# Fitting a nanobody to a bacterial S4 domain protein

How can a binder grip a surface where small hydrophobic patches lie among charged and polar groups? Covering the patches releases water, but any polar group buried with them needs a new partner. This is the problem posed by our site on a bacterial RNA-binding S4 domain-containing protein.

The target sequence: MRLDQFLQKTGIVKRRSLAKEICDRGQVEIGGRSAKAAHEVSPKDILKVKFHDRRCTYTVLGIPQGNVKKEDRVKYAQLTSEERFHEE

The starting nanobody: QVQLQESGGGLVQAGGSLRLSCAASGSNFSILFMGWYRQAPGKEREQVAGILSSGFTNYADSVKGRFTISRDNDTVYLQMNSLKPEDTAVYYCAAVAAPRGNPNSPELYWGQGTQVTVSS

Backbone model:
């Protein structure tokens, strides 16, 4: 599954177009390197996602095969850490 | 199949403490994640705390410093201190588990929920 699709289906990012945009800006890292929107996500990947007000780290637990219900999002990605920025 | 059994809910006065427990049982599964979620009337279910099999923990901002999640084998605990009326909710245990030889097929399991009521 593409990284941008994974971010959207798991609810880490609300829209697929925004997920592609943050990947293209280098705001998503896998293994310490920026990952492109087309990157194939694998179980056990560690995703570092930089948002405007924070950086979040997620562990990939599995790859969805289709649409993901909101209550099922926890099956695929788990927040591991969160660093908030002190700028409001 | 993984089965989750919760205990430890109840009624407590503001400022009090409760300890929730959730025991996971089943065979031929690896538990990847266990956590606590809560749902207050008229609100969406929200994650309160979680713990990965690696030992990494996370907490909702509203409970940081007051709640502590811990795990001993396949039992997860939530120590809730300095309870507030806003913590009143049904608390659900959740587990993400995969069959031992197939870690790419995780399944999500929920407990039945336990009521926590914090009176002012």
């Amino acid at each position: 599954m593409r990284l941008d699709q994974f971010l959207q289906k798991t609810g880490i990012v609300k829209r697929r177009s925004l997920a592609k945009e943050i990947c293209d800006r280098g705001q998503v890292e896998i293994g310490g390197r920026s990952a492109k929107a087309a990157h194939e996500v694998s179980p056990k990947d560690i995703l570092k996602v930089k948002f405007h007000d924070r950086r979040c780290t997620y562990t990939v637990l599995g790859i969805p095969q289709g649409n993901v219900k909101k209550e099922d999002r926890v099956k695929y990605a788990q927040l591991t850490s969160e660093e908030r920025f002190h700028e409001e | 199949q993984v089965q989750l059994q919760e205990s430890g809910g109840g009624l407590v006065q503001a400022g009090g403490s409760l300890r929730l427990s959730c025991a996971a049982s089943g065979s031929n599964f690896s538990i990847l994640f266990m956590g606590w979620y809560r749902q207050a009337p008229g609100k969406e279910r929200e994650q309160v705390a979680g713990i990965l099999s690696s030992g990494f923990t996370n907490y909702a901002d509203s409970v940081k410093g007051r709640f502590t999640i811990s795990r001993d084998n396949d039992t997860v605990y939530l120590q809730m201190n300095s309870l507030k009326p806003e913590d009143t909710a049904v608390y659900y245990c959740a587990a993400v588990a995969a069959p031992r030889g197939n870690p790419n097929s995780p399944e999500l399991y929920w407990g039945q929920g336990t009521q926590v009521t914090v009176s002012s």

Numbering runs sequentially along each chain, without an antibody scheme. All structures and binding effects here come from computed complexes, not measurements.

Initially, binder Phe33 and Leu52 rest on target Gln78, while the CDR3 loop covers target Leu61, Gly62, Val74 and Lys75. Binder Glu44, Asp61 and Glu107 form salt bridges with target Lys70, Arg84 and Lys75, respectively.

Each step makes replacements in the parent, the best binder so far, and only predicted improvements are carried forward.

## Step 1

Do Phe29Leu, Ser54Asp, Phe56Thr and Glu107Asp strengthen binding? Yes, predicted binding is far stronger, and this becomes the parent.

In CDR2, Thr56 settles against target Thr80, which phenylalanine only grazed. Asp107, shorter than glutamate, gives up the salt bridge to target Lys75, while positions 29 and 54 make no steady contact. Elsewhere, binder Asn104 gains a backbone hydrogen bond to target Ile63 and binder Asn58 packs against target Leu79 and Thr80, though binder Tyr37 leaves target Val74. A better seating may explain the gain, but no single replacement can claim it.

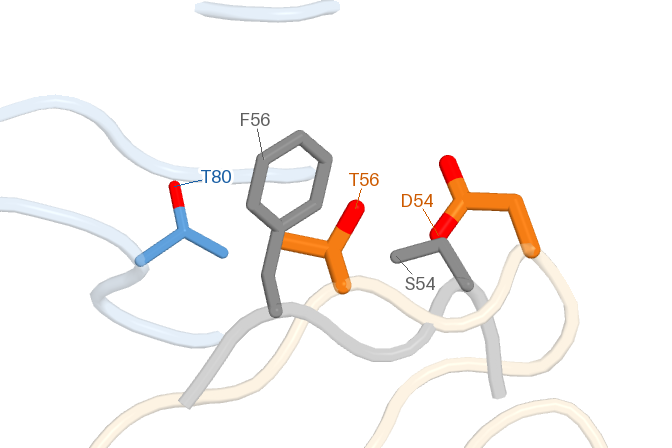
Phe56Thr and Ser54Asp near target Thr80, with old side chains gray, new ones orange and target residues blue. In every panel, a dashed line is a polar contact in that particular model; the text follows the consensus of the predictions, so the two can differ.

## Step 2

How do Phe33Ser and Val96Trp rate: better, worse or equivalent? Far worse, by prediction.

No reliable pose emerges. In the parent, CDR1's Phe33 covers target Leu61 and Gln78, and CDR3's Val96 nestles among target Leu61, Val74 and Lys75. Serine probably leaves a gap, while tryptophan may crowd its neighbors.

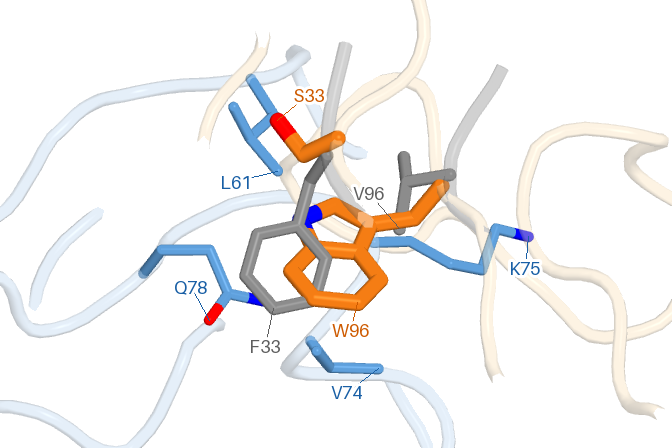
Val96Trp and Phe33Ser laid onto the parent's pose, with target Leu61, Val74, Lys75 and Gln78.

## Step 3

With Phe33Ser, Asn104Asp, Ser105Asp and Asp107Glu, does the binder hold less or more avidly? Far less avidly, the prediction says.

The complex cannot be confidently modelled. Serine again removes the ring covering target Leu61. Two new CDR3 carboxylates may also be costly to bury, especially at 104, which lies against target Pro43.

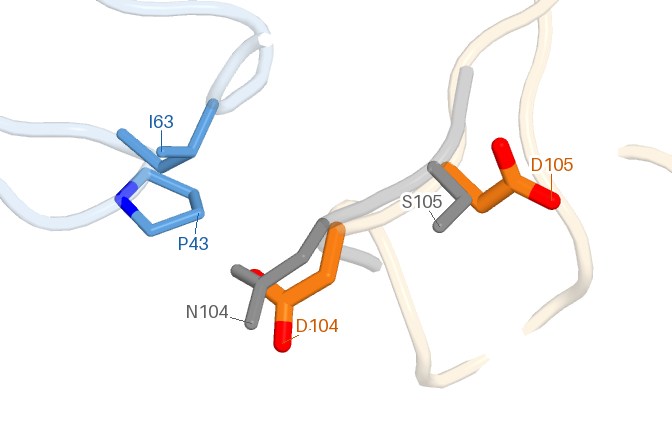
Asn104Asp and Ser105Asp near target Pro43 and Ile63.

## Step 4

Do Leu52Met and Val96Arg tighten binding? No, predicted binding is much weaker.

The binder finds no convincing placement. Leu52 in CDR2 ordinarily rests on target Thr59 and Gln78, and methionine is a more flexible substitute. Arginine at 96 would bring positive charge to a hydrophobic patch beside target Lys75, a plausible mismatch.

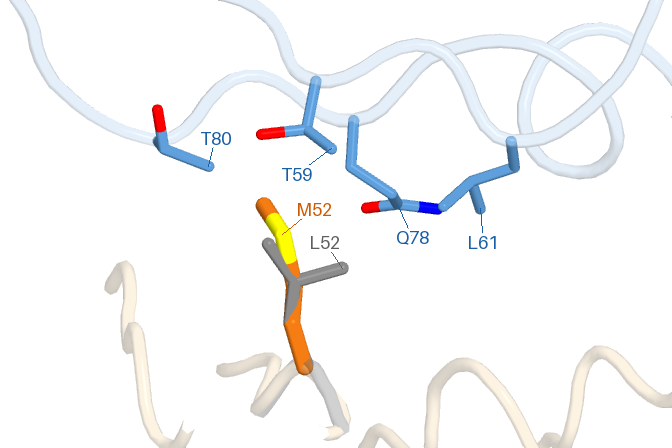
Leu52Met laid onto the parent's pose, with target Thr59, Leu61, Gln78 and Thr80.

## Step 5

Is the Val96Ala, Pro106Leu variant better, worse or equivalent? It is predicted to be far worse.

Its pose is unresolved. Alanine offers less surface to the target's Leu61 and Val74. Pro106 in CDR3 lies against target Gly62, Lys75 and Tyr76, and leucine may both fit less closely and loosen the loop.

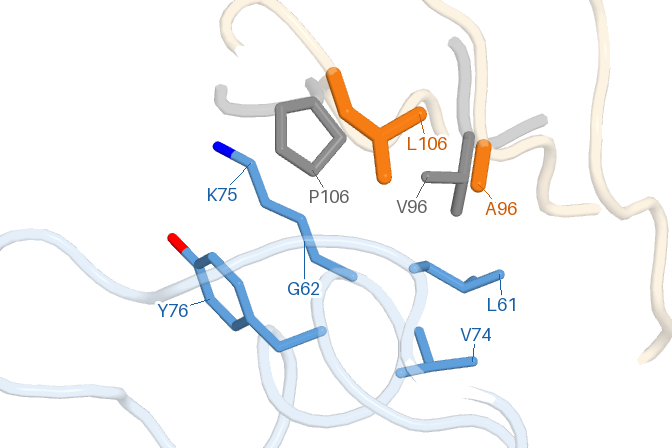
Pro106Leu and Val96Ala with target Leu61, Gly62, Val74, Lys75 and Tyr76.

## Step 6

Would you expect less or more avid binding from Asn58His, Val96Asn, Pro103Tyr and Pro106Ile? The computed binding is far less avid.

The pose shifts. Asn96 hydrogen-bonds to target Gln78 and the backbone of Val74 and Lys75, and Tyr103 packs against target Pro43, Lys44 and Leu61. However, His58 lacks the hydrogen bond to target Leu79, Ile106 trades proline's contacts for target Leu61, and binder Gln47, Leu52 and Thr56 lose their hold on target Gln78 or Thr80. The new bonds apparently cannot repay these losses.

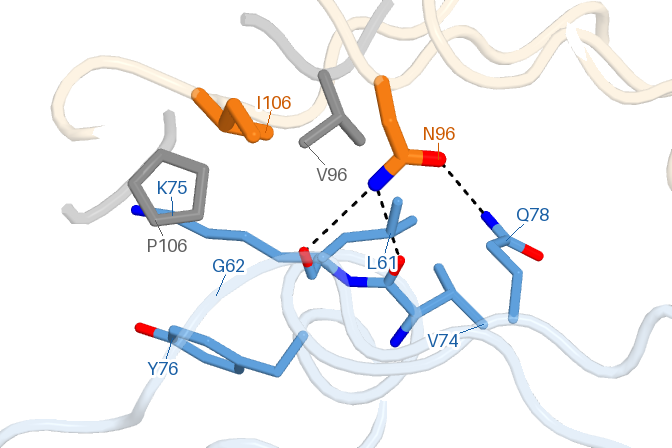
Val96Asn and Pro106Ile with target Leu61, Gly62, Val74, Lys75, Tyr76 and Gln78.

## Step 7

Do Asn104Pro and Leu108Phe improve binding? No, it is predicted to weaken greatly.

No dependable complex results. Proline has no backbone NH and restricts the chain, which could disrupt position 104's pairing with target Ile63. Leu108, late in CDR3, rests on target Val74 and Lys75, where a ring may fit poorly.

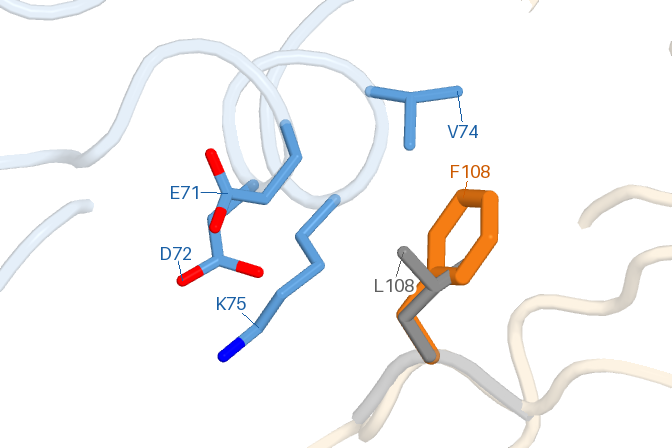
Leu108Phe laid onto the parent's pose, with target Glu71, Asp72, Val74 and Lys75.

## Step 8

Taken together, are Leu52Trp, Thr56Val, Pro106Ala and Leu108Met better, worse or equivalent? Far worse, as modelled.

Four packing residues change, and the pose becomes uncertain. Tryptophan adds bulk over target Thr59 and Gln78, valine removes a hydroxyl near target Thr80, and both CDR3 replacements add flexibility. Their effects cannot be separated.

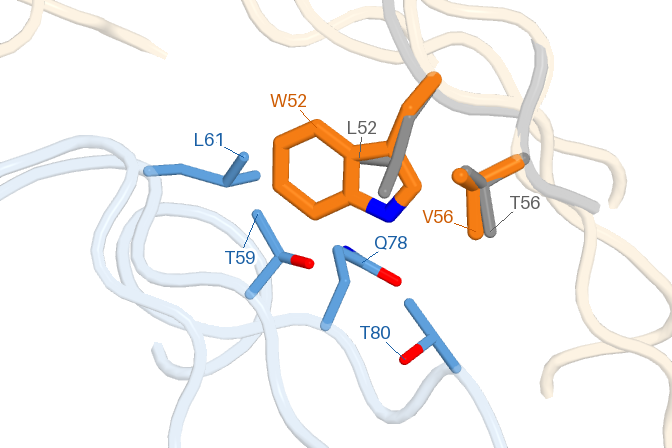
Leu52Trp and Thr56Val laid onto the parent's pose, with target Thr59, Leu61, Gln78 and Thr80.

## Step 9

Does the Leu32Ile, Leu108Phe variant bind less or more avidly? Far less avidly, according to the prediction.

Again there is no trustworthy pose. Isoleucine moves the branch of a CDR1 side chain that touches target Leu61. Phenylalanine at 108, shared with step 7, is a suspect, though neither step isolates it.

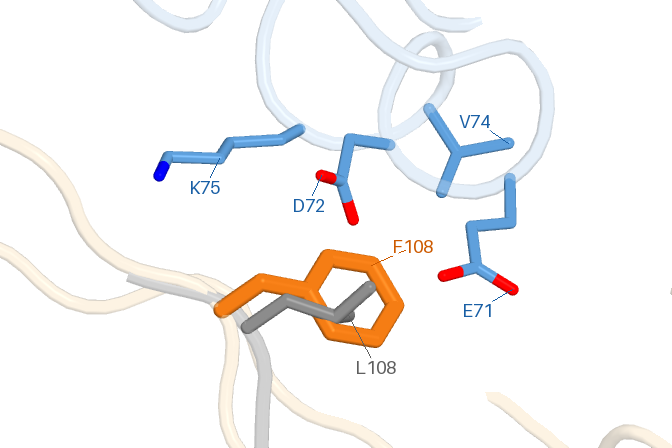
Leu108Phe with target Glu71, Asp72, Val74 and Lys75.

## Step 10

Do Leu32Ile, Phe33His, Thr56Ser and Asp107Ile strengthen binding? No, predicted binding is weaker.

Ile32 still touches target Leu61, so it need not destroy the pose. His33 keeps phenylalanine's contacts and adds a hydrogen bond to target Gln78. Ser56 loses target Thr80, and Ile107 makes no steady contact. Losing threonine's methyl group or burying a more polar ring may outweigh the new bond.

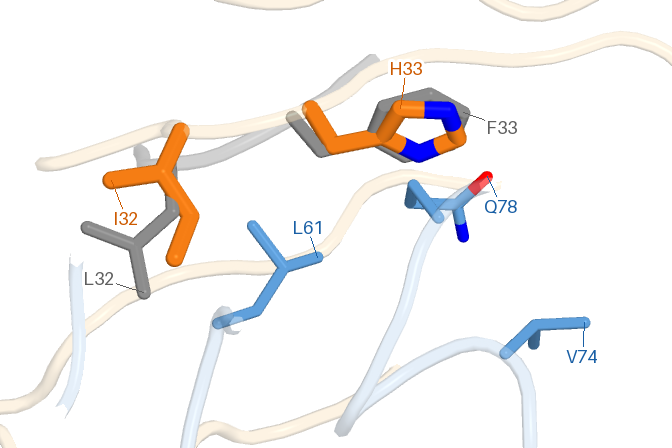
Phe33His and Leu32Ile with target Leu61, Val74 and Gln78.

## Step 11

What of Val96Gly with Leu108Val: better, worse or equivalent? The modelled binder is far worse.

It cannot be placed with confidence. Both replacements shrink residues that cover target Val74 and Lys75, probably leaving that patch underfilled.

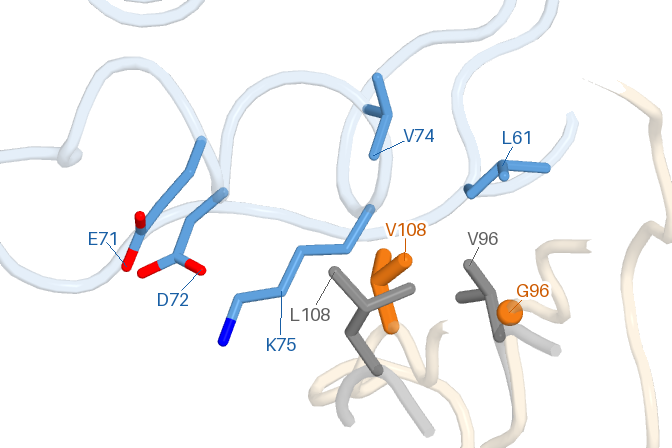
Leu108Val and Val96Gly with target Leu61, Glu71, Asp72, Val74 and Lys75.

## Step 12

Is binding less or more avid with Leu52Tyr, Asn58Asp, Pro103Tyr and Asp107Tyr? It is predicted to be far less avid.

No clear pose survives. Tyrosine may crowd target Thr59 and Gln78 at position 52, while the other two rings replace residues that only brush the target. Aspartate also lacks the side-chain donor that Asn58 may use to bond to target Leu79's backbone.

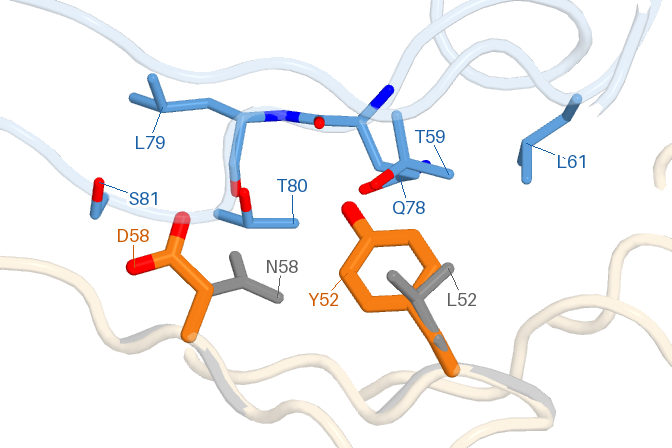
Leu52Tyr and Asn58Asp laid onto the parent's pose, with target Thr59, Leu61 and Gln78 through Ser81.

## Step 13

Do Asp107Gln and Leu108Lys help binding? No, the prediction is much weaker binding.

The placement is unreliable. Removing a negative charge and adding a positive one beside target Lys75 could create repulsion, and lysine is probably poorer cover for target Val74.

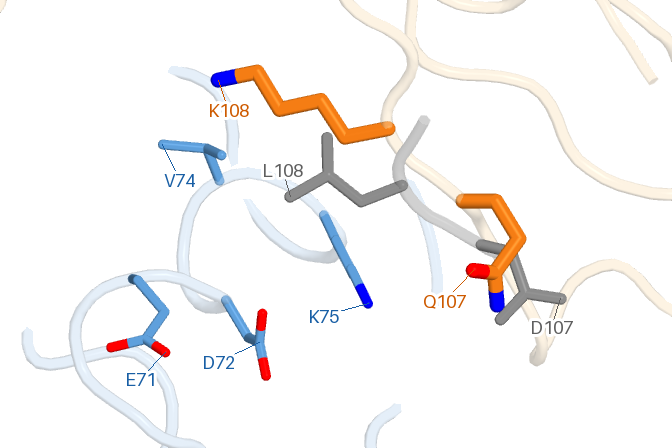
Leu108Lys and Asp107Gln with target Glu71, Asp72, Val74 and Lys75.

## Step 14

Do Phe33Arg and Pro106Leu make a better, worse or equivalent binder? A far worse one, by prediction.

The model settles on no firm pose. Arginine would put a charge against target Leu61, and leucine again removes the compact ring lying over target Gly62. Either could be responsible.

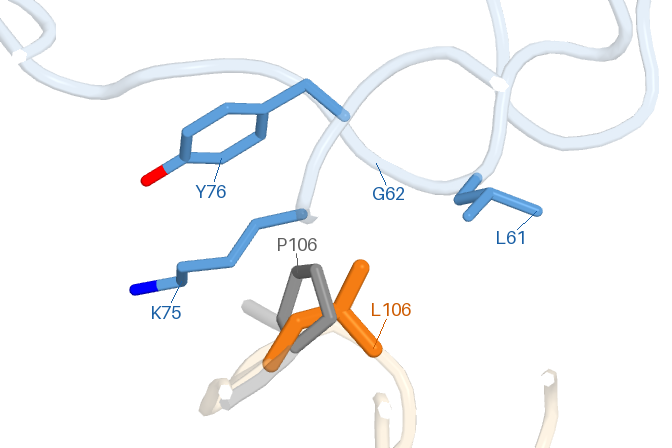
Pro106Leu with target Leu61, Gly62, Lys75 and Tyr76.

## Step 15

Will the Phe33Leu, Pro99Arg variant bind less or more avidly? More avidly, the prediction says, and it becomes the parent.

Leu33 keeps the contacts with target Leu61 and Gln78, suggesting that an aromatic ring is unnecessary. Position 99 in CDR3 makes no steady contact before or after. Binder Asn58 leaves target Leu79 and now hydrogen-bonds to target Gln78, while binder Pro106 loses target Tyr76. The contacts do not explain the gain, and either replacement may contribute.

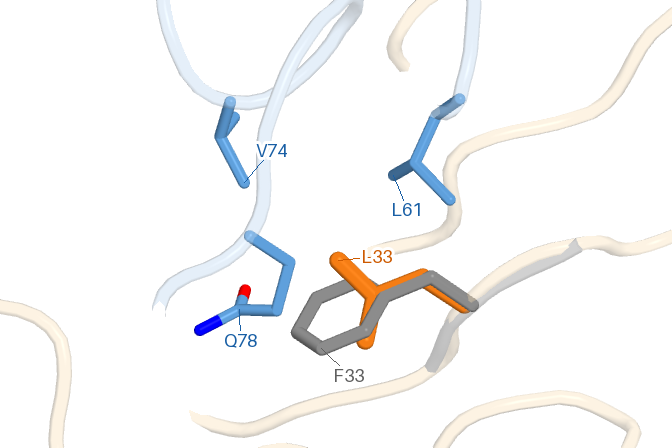
Phe33Leu with target Leu61, Val74 and Gln78.

## Step 16

Do Leu33Tyr and Asn104Ile strengthen binding? No, computed binding is far weaker.

Tyr33 retains target Gln78 but loses Leu61. Ile104 keeps the backbone bond to target Ile63 and packs against it, but leaves target Pro43. Binder Asn58 regains its bond to target Leu79, yet the lost hydrophobic contacts seem to matter more.

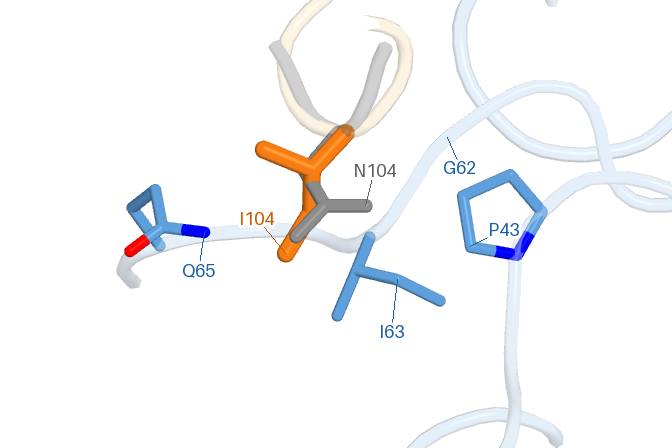
Asn104Ile with target Pro43, Gly62, Ile63 and Gln65.

## Step 17

How does Pro106Tyr with Leu108Met compare: better, worse or equivalent? Far worse, as predicted.

No credible pose appears. Target Gly62 has no side chain, so the binder can approach closely, and tyrosine may be too large there. Methionine may fit target Val74 and Lys75 less snugly than branched leucine.

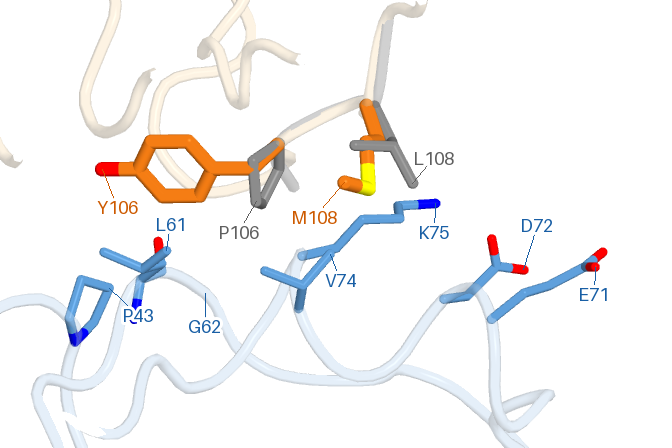
Pro106Tyr and Leu108Met laid onto the parent's pose, with target residues including Gly62, Val74 and Lys75.

## Step 18

Do Asn58Thr and Ser105Gly give less or more avid binding? Less avid, in the prediction.

Thr58 hydrogen-bonds to target Leu79's backbone instead of target Gln78. Glycine removes Ser105's hydrogen bond to target Gln65. Binder Asn104 also loses its backbone bond to target Ile63, and binder Pro106 leaves target Lys75, suggesting a looser CDR3.

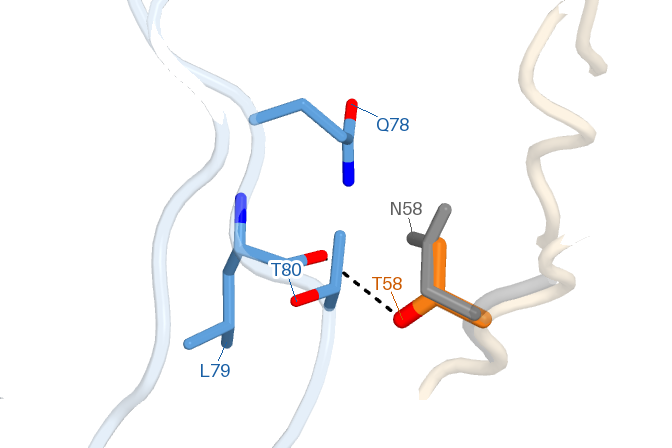
Asn58Thr with target Gln78, Leu79 and Thr80.

## Step 19

Do Pro106Met and Leu108Asn tighten binding? No, predicted binding is much weaker.

The pose is again undetermined. Methionine gives up proline's rigidity over target Gly62, and asparagine sets a polar amide against target Val74, probably an unfavorable trade.

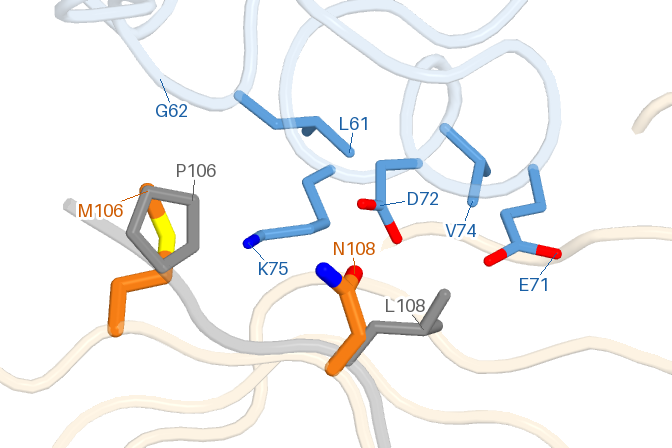
Pro106Met and Leu108Asn laid onto the parent's pose, with target residues including Gly62, Val74 and Lys75.

## What the target wants

The best design comes from step 15 and carries Phe29Leu, Phe33Leu, Ser54Asp, Phe56Thr, Pro99Arg and Glu107Asp. It is predicted to bind far better than the start, with a moderately confident interface.

Its sequence: QVQLQESGGGLVQAGGSLRLSCAASGSNLSILLMGWYRQAPGKEREQVAGILSDGTTNYADSVKGRFTISRDNDTVYLQMNSLKPEDTAVYYCAAVAARRGNPNSPDLYWGQGTQVTVSS

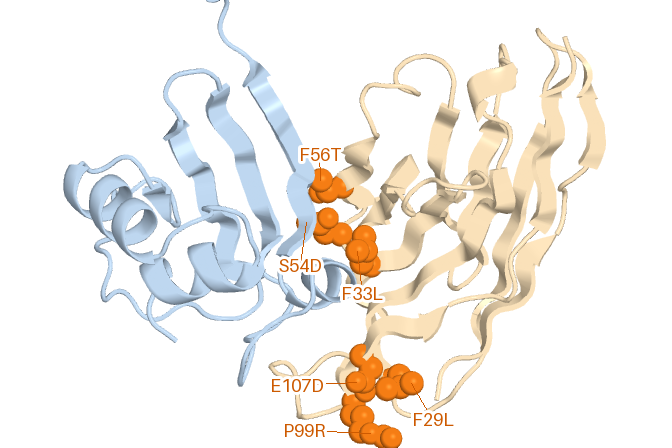
The final complex, with the target pale blue, the binder pale orange and side chains that differ from the start as orange spheres.

The predictions favor modest hydrophobic side chains at the center: binder Leu32, Leu33 and Val96 around target Leu61, Val96 and Leu108 on target Val74 and Lys75, and Pro106 over target Gly62. Binder Leu52 and Thr56 extend the packing to target Thr59, Gln78 and Thr80.

Polar contacts surround this core. Binder Gln47 and Asn58 bond to target Gln78, Ser105 to target Gln65, and Asn104's backbone to target Ile63, while binder Glu44 pairs with target Lys70.

Every variant altering binder position 52, 96, 106 or 108 fares far worse in prediction, although each carries other replacements too. The predictions therefore favor keeping those residues, avoiding added bulk, charge or gaps in the core, and never trading close packing for an extra hydrogen bond.